# Side-chain preferences in a minibinder against the DjlA N-terminal domain

The target is a bacterial protein containing a co-chaperone DjlA N-terminal domain. The site is largely helical, with hydrophobic side chains bordered by charged residues and short loops. The binder has 63 residues, forming two helices joined by a loop. No measurements enter this account, and every structure and outcome is a computed prediction.

Target sequence: MANIFRAARESLAEKLERHRNKPFLEAMMAATALLAHADEEIGLSERLALDFILENVNELKLFDVHQAVNLFRDWGNAIKKDFGTAKKQVLKAVAKFSGDEEKASLLVRASILIAKADGDFNEPEQKVIDELCQVLCLESSAVCHFEPEEEGGA

Starting binder: SSLEEMDEALDEIEKLMEEIRRRNGSSSRSKAFLKLVAAILILIIIIKFMNNEDAAAREAKRR

Co-folded model of the target and the binder:
């Protein structure tokens, strides 16, 4: 009861923050789709079950969950259609954060947790994580906060 | 601190994902579904953290 009324209470400031967070939402969902493709495809019934589970989450006003699910689906479809082109576009969306060390680090931390979500962390998923680190300047460039000679140089 | 709160919340997400996996692993095997669920839950935590930092930064700038 109270959660429904709190969820309906959205201020202008929250709408503006939602918009400011949209590039991060897009990058996260693109990375998630690439990680999911490295494993297996999703079923439509599982997507509907997700919507049902998330109805009980109080924090949904922070971003549009339906937009996140639609982004995941749209990226998944693009990956099926032309993996090479879609992967370049995913990495481009992620690379927008290469100049923002905090958000880049958060993206990588999130991606590792997402890869582990199904109980497996396989070689294709490790490769995706490595590529994310690379475009975020965490392995091959001195522009990032990581020291490539210690972690990425090995 | 705000960073410690986020780290603690992410640990809770890992535990929640184990619970969700147990329930769906017995009735469903879609690994992509589990990744999507994790992404949404983690987004909530991270966006909340980033919004709090942005708000704090704007207040500090005005002072």
């Amino acid at each position: 009861m109270a959660n429904i009324f709190r969820a309906a209470r959205e201020s202008l400031a929250e709408k503006l923050e939602r918009h400011r967070n949209k590039p991060f939402l897009e990058a996260m969902m693109a990375a998630t789709a690439l990680l999911a493709h490295a494993d297996e495809e999703i079923g439509l019934s599982e997507r509907l079950a997700l919507d049902f589970i998330l109805e009980n989450v109080n924090e949904l006003k922070l971003f549009d969950v339906h937009q996140a699910v639609n982004l995941f689906r749209d990226w998944g479809n693009a990956i099926k259609k032309d993996f090479g082109t879609a992967k370049k576009q995913v990495l481009k969306a992620v690379a927008k954060f290469s100049g923002d060390e905090e958000k880049a680090s958060l993206l990588v931390r999130a991606s590792i947790l997402i890869a582990k979500a199904d109980g497996d962390f396989n070689e294709p998923e490790q490769k995706v994580i490595d590529e994310l680190c690379q475009v975020l300047c965490l392995e091959s460039s001195a522009v990032c906060h990581f020291e490539p000679e210690e972690e990425g140089g090995a | 601190s705000s960073l410690e709160e986020m780290d603690e919340a992410l640990d809770e997400i890992e535990k929640l994902m184990e619970e969700i996996r147990r329930r769906n692993g017995s009735s469903s095997r879609s690994k992509a579904f589990l990744k999507l669920v994790a992404a949404i839950l983690i987004l909530i935590i991270i966006i909340k953290f980033m919004n709090n930092e942005d708000a704090a930064a704007r207040e500090a700038k005005r002072r």

Each round applies several swaps to the template, the best design so far. Swapped residues always belong to the binder, and their partners to the target.

## The long face of helix 2

Round 1 combines Arg21 to Leu, Leu43 to Phe and Phe49 to Leu, which together are predicted to be strongly unfavorable to binding. Leu21 cannot make the arginine's hydrogen bond to the backbone of target Ala117, and Leu49 no longer reaches Leu106. Phe43 keeps the leucine's hydrophobic partners, so the lost contacts at 21 and 49 are the more visible suspects.

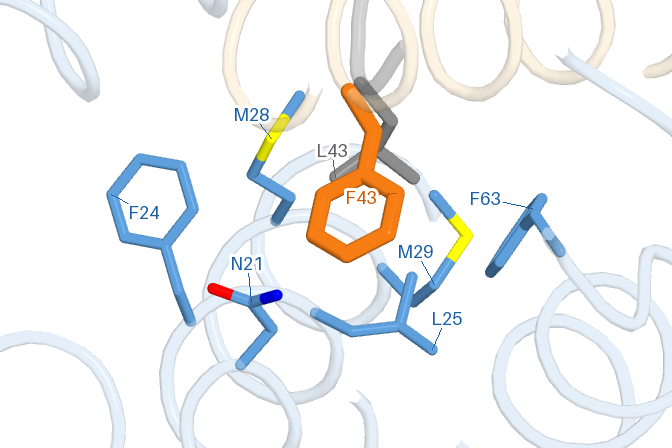
Leu43 to Phe beside target Phe24, Leu25, Met28 and Phe63, with the old side chain gray, the new one orange and target residues blue. The close-ups each come from a single predicted structure, whose polar contacts are dashed; the description keeps to bonds found in a majority of the models.

Round 2 swaps Lys48 to Glu and Asp54 to Glu, and this raises predicted affinity. Position 48 gives up a salt bridge with target Glu59, so its contacts do not explain the gain. The longer Glu54 reaches target Arg20, where aspartate had no stable partner, and may benefit from the opposite charge. Both swaps enter the template.

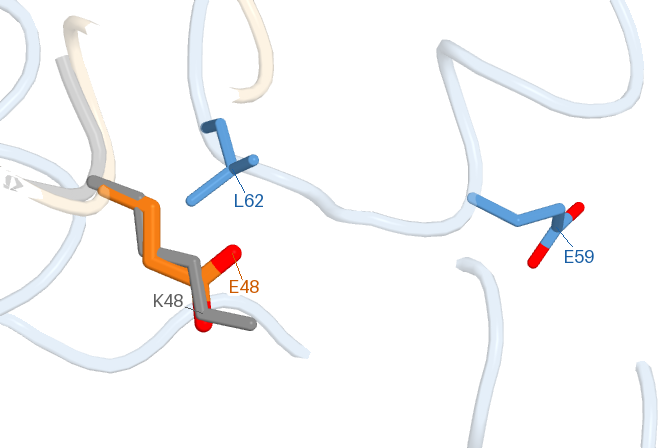
Lys48 to Glu with target Glu59 and Leu62.

In round 3, binding strength for the Leu36 to Thr, Asn51 to Arg and Glu54 to Ala variant is modelled as lower than for the template. The binder shifts, and Thr36 trades target Leu50 for Ser45 and Ala49. Arg51 replaces a hydrogen bond to Asn21 with a salt bridge to Asp64, while Ala54 loses Arg20. The new charge pair apparently does not offset the other changes.

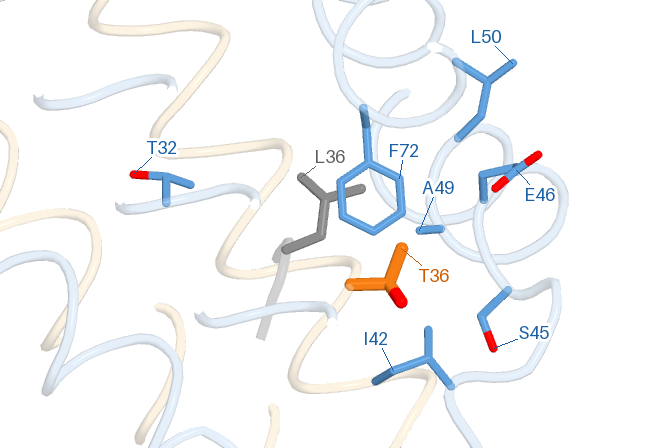
Leu36 to Thr near target Ser45, Ala49, Leu50 and Phe72.

Round 4 introduces Lys35 to Ser, Ala38 to Phe and Ile44 to Glu, a set computed to be detrimental. Serine is too short and lacks the charge for the lysine's salt bridges with target Asp118 and Glu125. Phe38 loses the alanine's contact with Ile114. Glu44 puts a charge where isoleucine lay against Val57, Leu60, Leu62 and Phe63, and retains only Leu60. Any of these could be costly.

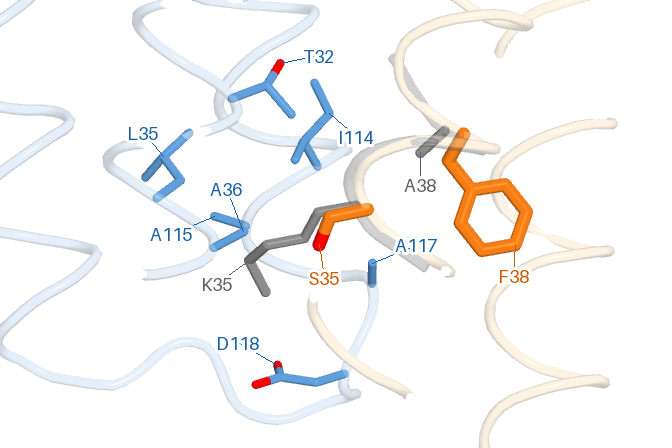
Lys35 to Ser and Ala38 to Phe near target Ile114, Ala117 and Asp118.

With Leu34 to Tyr, Ile46 to Thr and Met50 to Val in round 5, predicted affinity rises. The larger Tyr34 covers target Ala117 as well as Asp118. Thr46 keeps Phe24 but exchanges Leu106 for Leu25 and Met28, and Val50 moves from Phe24 and Lys103 to Lys22. The whole binder resettles, perhaps because the smaller side chains allow a different fit. No swap can be credited alone, and all three pass into the template.

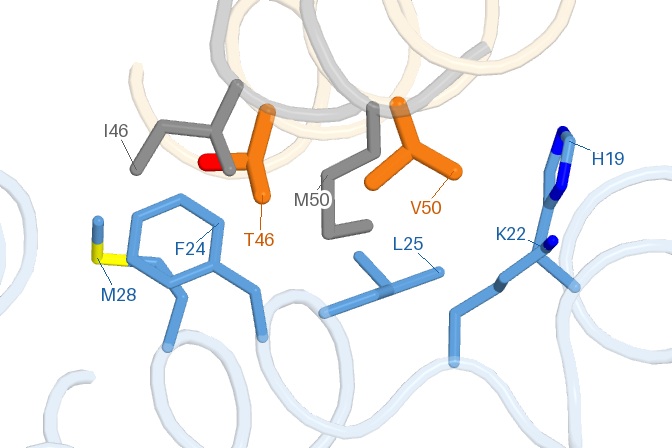
Met50 to Val and Ile46 to Thr near target Lys22, Phe24, Leu25 and Met28, with the old binder laid onto the new pose.

## Helix 1, the loop and neighboring contacts

Round 6 tests Asp7 to Asn, Arg29 to Tyr and Glu59 to Arg, and the variant is expected to bind about as well as the template. Asn7 hydrogen-bonds to target Arg109 in place of a salt bridge. In the loop, Tyr29 loses a hydrogen bond to Ser45 but lies against Glu46 and Ala49. Binder position 59 has no lasting target contact in either form.

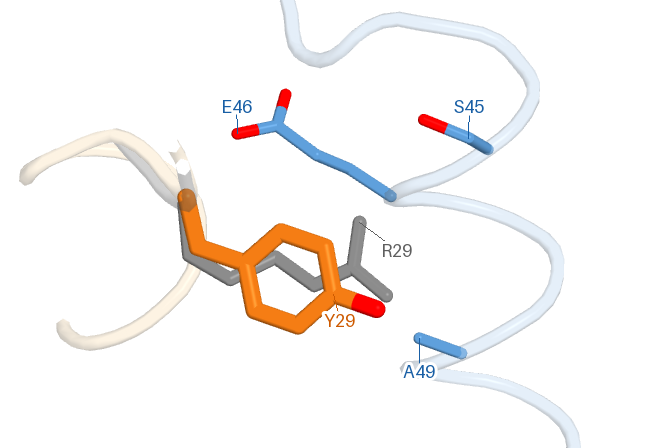
Arg29 to Tyr with target Ser45, Glu46 and Ala49.

In round 7, Leu16 to Phe with Arg29 to Tyr appears inconsequential for predicted binding. Position 16, in helix 1, exchanges one hydrophobic partner for another, target Val57 for Ile53. Tyr29 makes the same trade as before.

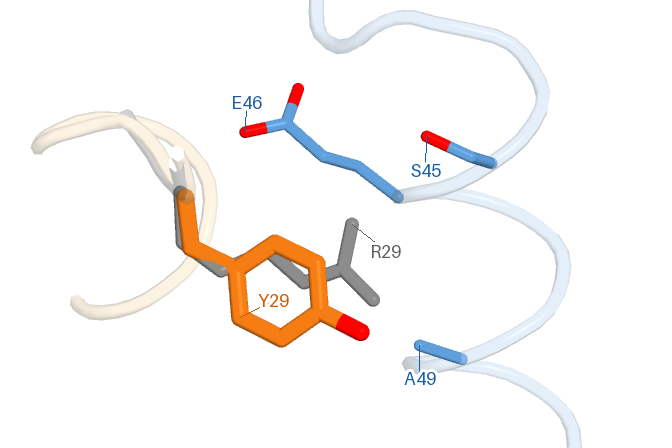
Target Ser45, Glu46 and Ala49 around the Arg29 to Tyr swap.

Round 8 brings Glu14 to Lys, Ile42 to Val and Phe49 to Leu, which sharply lower predicted affinity. Reversing the charge at 14 removes a salt bridge with target Arg109. Ile42 had nestled among Met28, Thr32, Ala110, Leu113 and Ile114, whereas valine, one carbon smaller, keeps only Ala110. Leu49 loses Phe24 and Lys103. Phe49 to Leu has now accompanied two large predicted losses, though never alone.

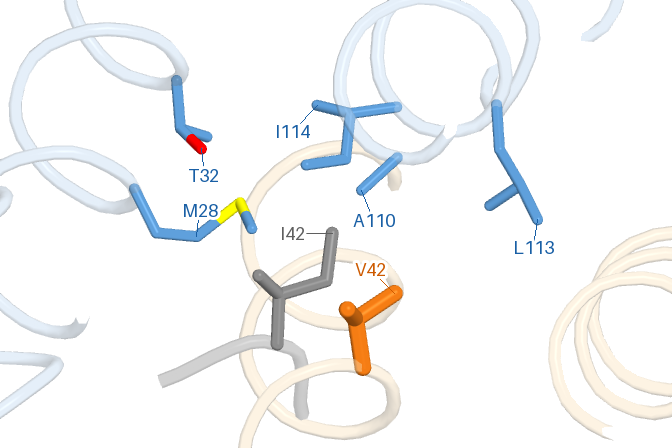
Ile42 to Val among target Met28, Thr32, Ala110, Leu113 and Ile114.

For round 9, with Asp7 to Pro, Ala39 to Val and Glu53 to His, computed binding strength is far below the template's. Salt bridges vanish from position 7 to target Arg109 and from position 53 to Lys103. Val39 adds contact with Ile114, but the binder shifts. Since asparagine is tolerated at 7, lost charge there seems an insufficient explanation. Proline may disturb helix 1, or valine may crowd the interface.

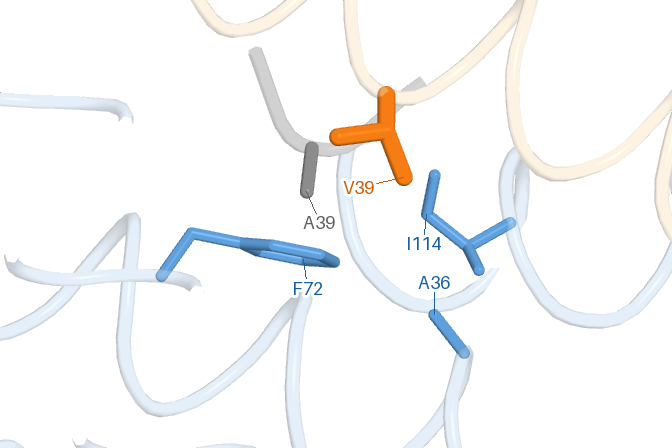
Ala39 to Val with target Ala36, Phe72 and Ile114.

Round 10 pairs Asp7 to Asn with Leu36 to Thr, a combination modelled as neutral. Asn7 again hydrogen-bonds to target Arg109. Thr36 keeps Phe72 while releasing Ile42 and Val69, so the leucine's full reach appears dispensable in this template. This hints that the other swaps mattered more in round 3, although that template sat differently.

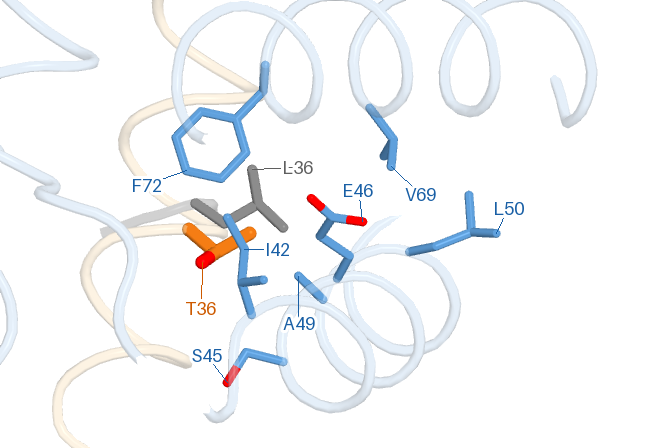
Leu36 to Thr near target Ile42, Val69 and Phe72.

## The hydrophobic center and its polar rim

With Ala32 to Ser, Leu36 to Met and Thr46 to Arg in round 11, expected affinity falls. Position 32 only grazes the target in either form, and Met36 keeps target Val69 and Phe72. Arg46 forms a salt bridge with Glu17 and a hydrogen bond to Asn21, but leaves Leu25 and Met28 and approaches the positive Lys103. The binder shifts, and a long, charged side chain may fit this hydrophobic spot poorly.

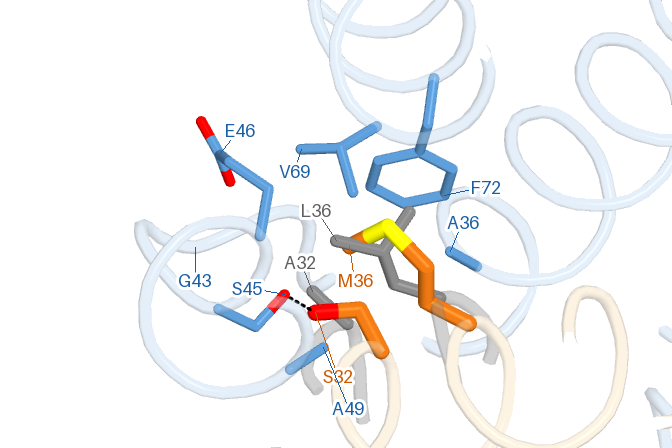
Leu36 to Met and Ala32 to Ser near target Ala36, Val69 and Phe72.

Round 12 sets Arg29 to Leu, Lys35 to Tyr and Leu43 to Met against the template, and the variant is predicted to bind much more weakly. Leu29 loses the hydrogen bond to target Ser45. Tyr35 touches a broad surface and hydrogen-bonds to Glu125, but cannot form salt bridges with it or Asp118. As the binder moves, Met43 leaves Leu12, Met29 and Phe72 for the patch around Phe24. Wider contact at 35 may be no substitute for positive charge.

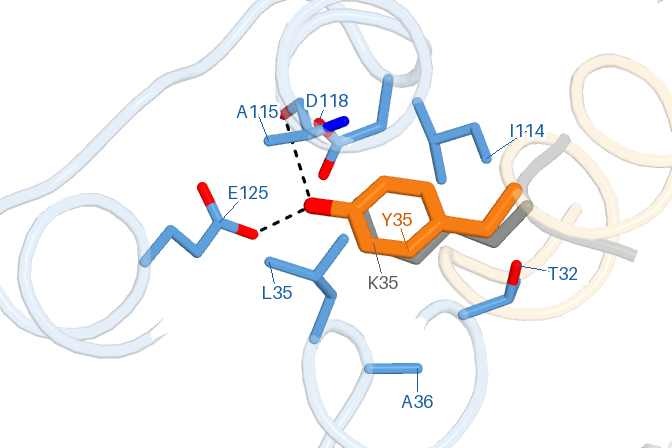
Lys35 to Tyr near target Ile114, Ala115, Asp118 and Glu125.

In round 13, Asp7 to Asn, Ile20 to Leu and Arg29 to Leu seem to make little difference to modelled binding. Asn7 holds target Arg109, while Leu20 lets go of Ile53 and Leu29 loses Ser45 and Glu46. These contacts look expendable, which points to positions 35 and 43 as the likelier causes in round 12.

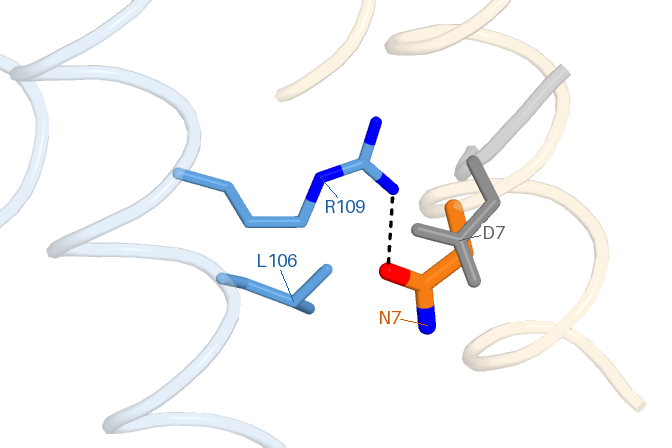
Asp7 to Asn with target Leu106 and Arg109.

Round 14 applies only Asp7 to Asn and Arg29 to Tyr, leaving predicted affinity essentially unchanged. Hydrogen bonding to target Arg109 persists, and the tyrosine again rests against Glu46 and Ala49. The agreement with round 6 suggests that Glu59 to Arg contributed little there.

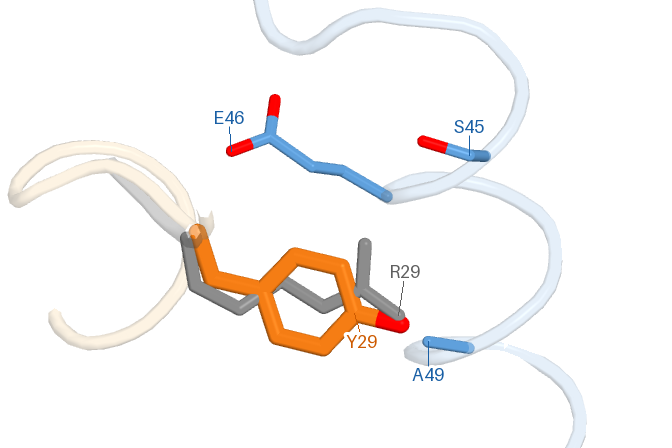
Arg29 to Tyr beside target Ser45, Glu46 and Ala49.

In round 15, the Glu14 to Gln, Leu41 to Val and Glu54 to Ile variant has lower computed binding strength than the template. Neutral side chains at 14 and 54 forfeit salt bridges with target Arg109 and Lys22, and the shorter Val41 no longer reaches Leu54. The pose also changes. The result fits a preference for acids at these rim positions, without isolating either.

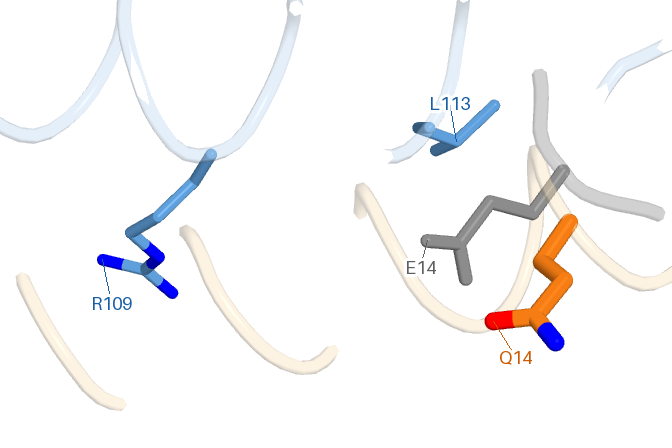
Glu14 to Gln with target Arg109 and Leu113.

Round 16 combines Leu10 to Lys and Ile40 to Phe, predicted to be highly detrimental. Lys10 brings positive charge to a position that lay against target Arg109 and Ala110, and ends up at Leu113. Phe40 retains Leu54 and Phe63 but loses the isoleucine's contacts with Leu50, Ala68 and Phe72. The binder shifts, and Asp11 loses its salt bridge to target Arg109. Repulsion, a poorly fitting ring or both could be responsible.

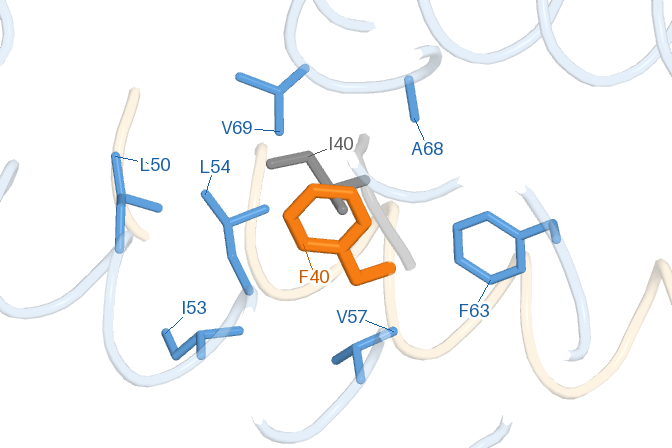
Ile40 to Phe among target Leu50, Leu54, Phe63 and Ala68.

## What the site favors

The best design is the template from round 5, carrying Lys48 to Glu, Asp54 to Glu, Leu34 to Tyr, Ile46 to Thr and Met50 to Val. Its predicted binding is far better than the starting binder's, and its interface is modelled with confidence.

Final binder: SSLEEMDEALDEIEKLMEEIRRRNGSSSRSKAFYKLVAAILILIITIEFVNNEEAAAREAKRR

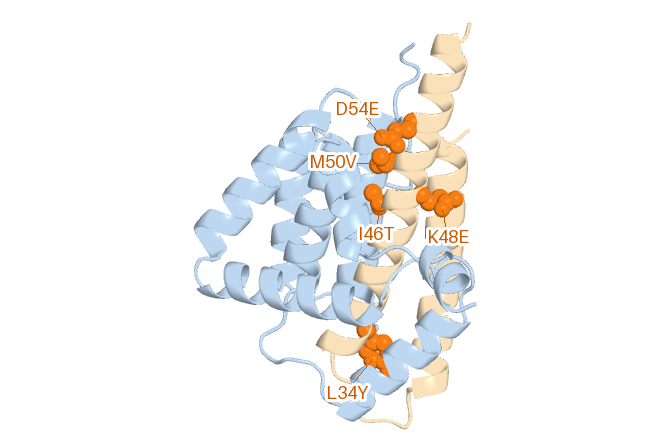
The final complex, with the target pale blue, the binder pale orange and side chains that differ from the start as orange spheres.

Because swaps came in groups, preferences at single positions remain inferences. The predictions favor a hydrophobic center on binder helix 2, with Ile40 against target Leu50, Leu54 and Phe72, Ile42 against Met28 and Ile114, Leu43 against Met29, and Phe49 against Phe24. Compact residues suit 39, 46 and 50, tyrosine suits 34, and 44 appears to need a nonpolar side chain.

At the rim, they favor complementary charge. Binder Lys35 pairs with target Asp118 and Glu125, binder Asp11 and Glu14 with Arg109, and binder Glu53 and Glu54 with Lys103 and Lys22. Binder Arg21 adds a hydrogen bond to the backbone of target Ala117. Positions 7, 16, 20, 29 and 36 tolerate some variation.

The predictions argue against proline at 7, positive charge at 10, 14 or 46, loss of Lys35, a bulky ring at 40, and smaller side chains at 42 or 49.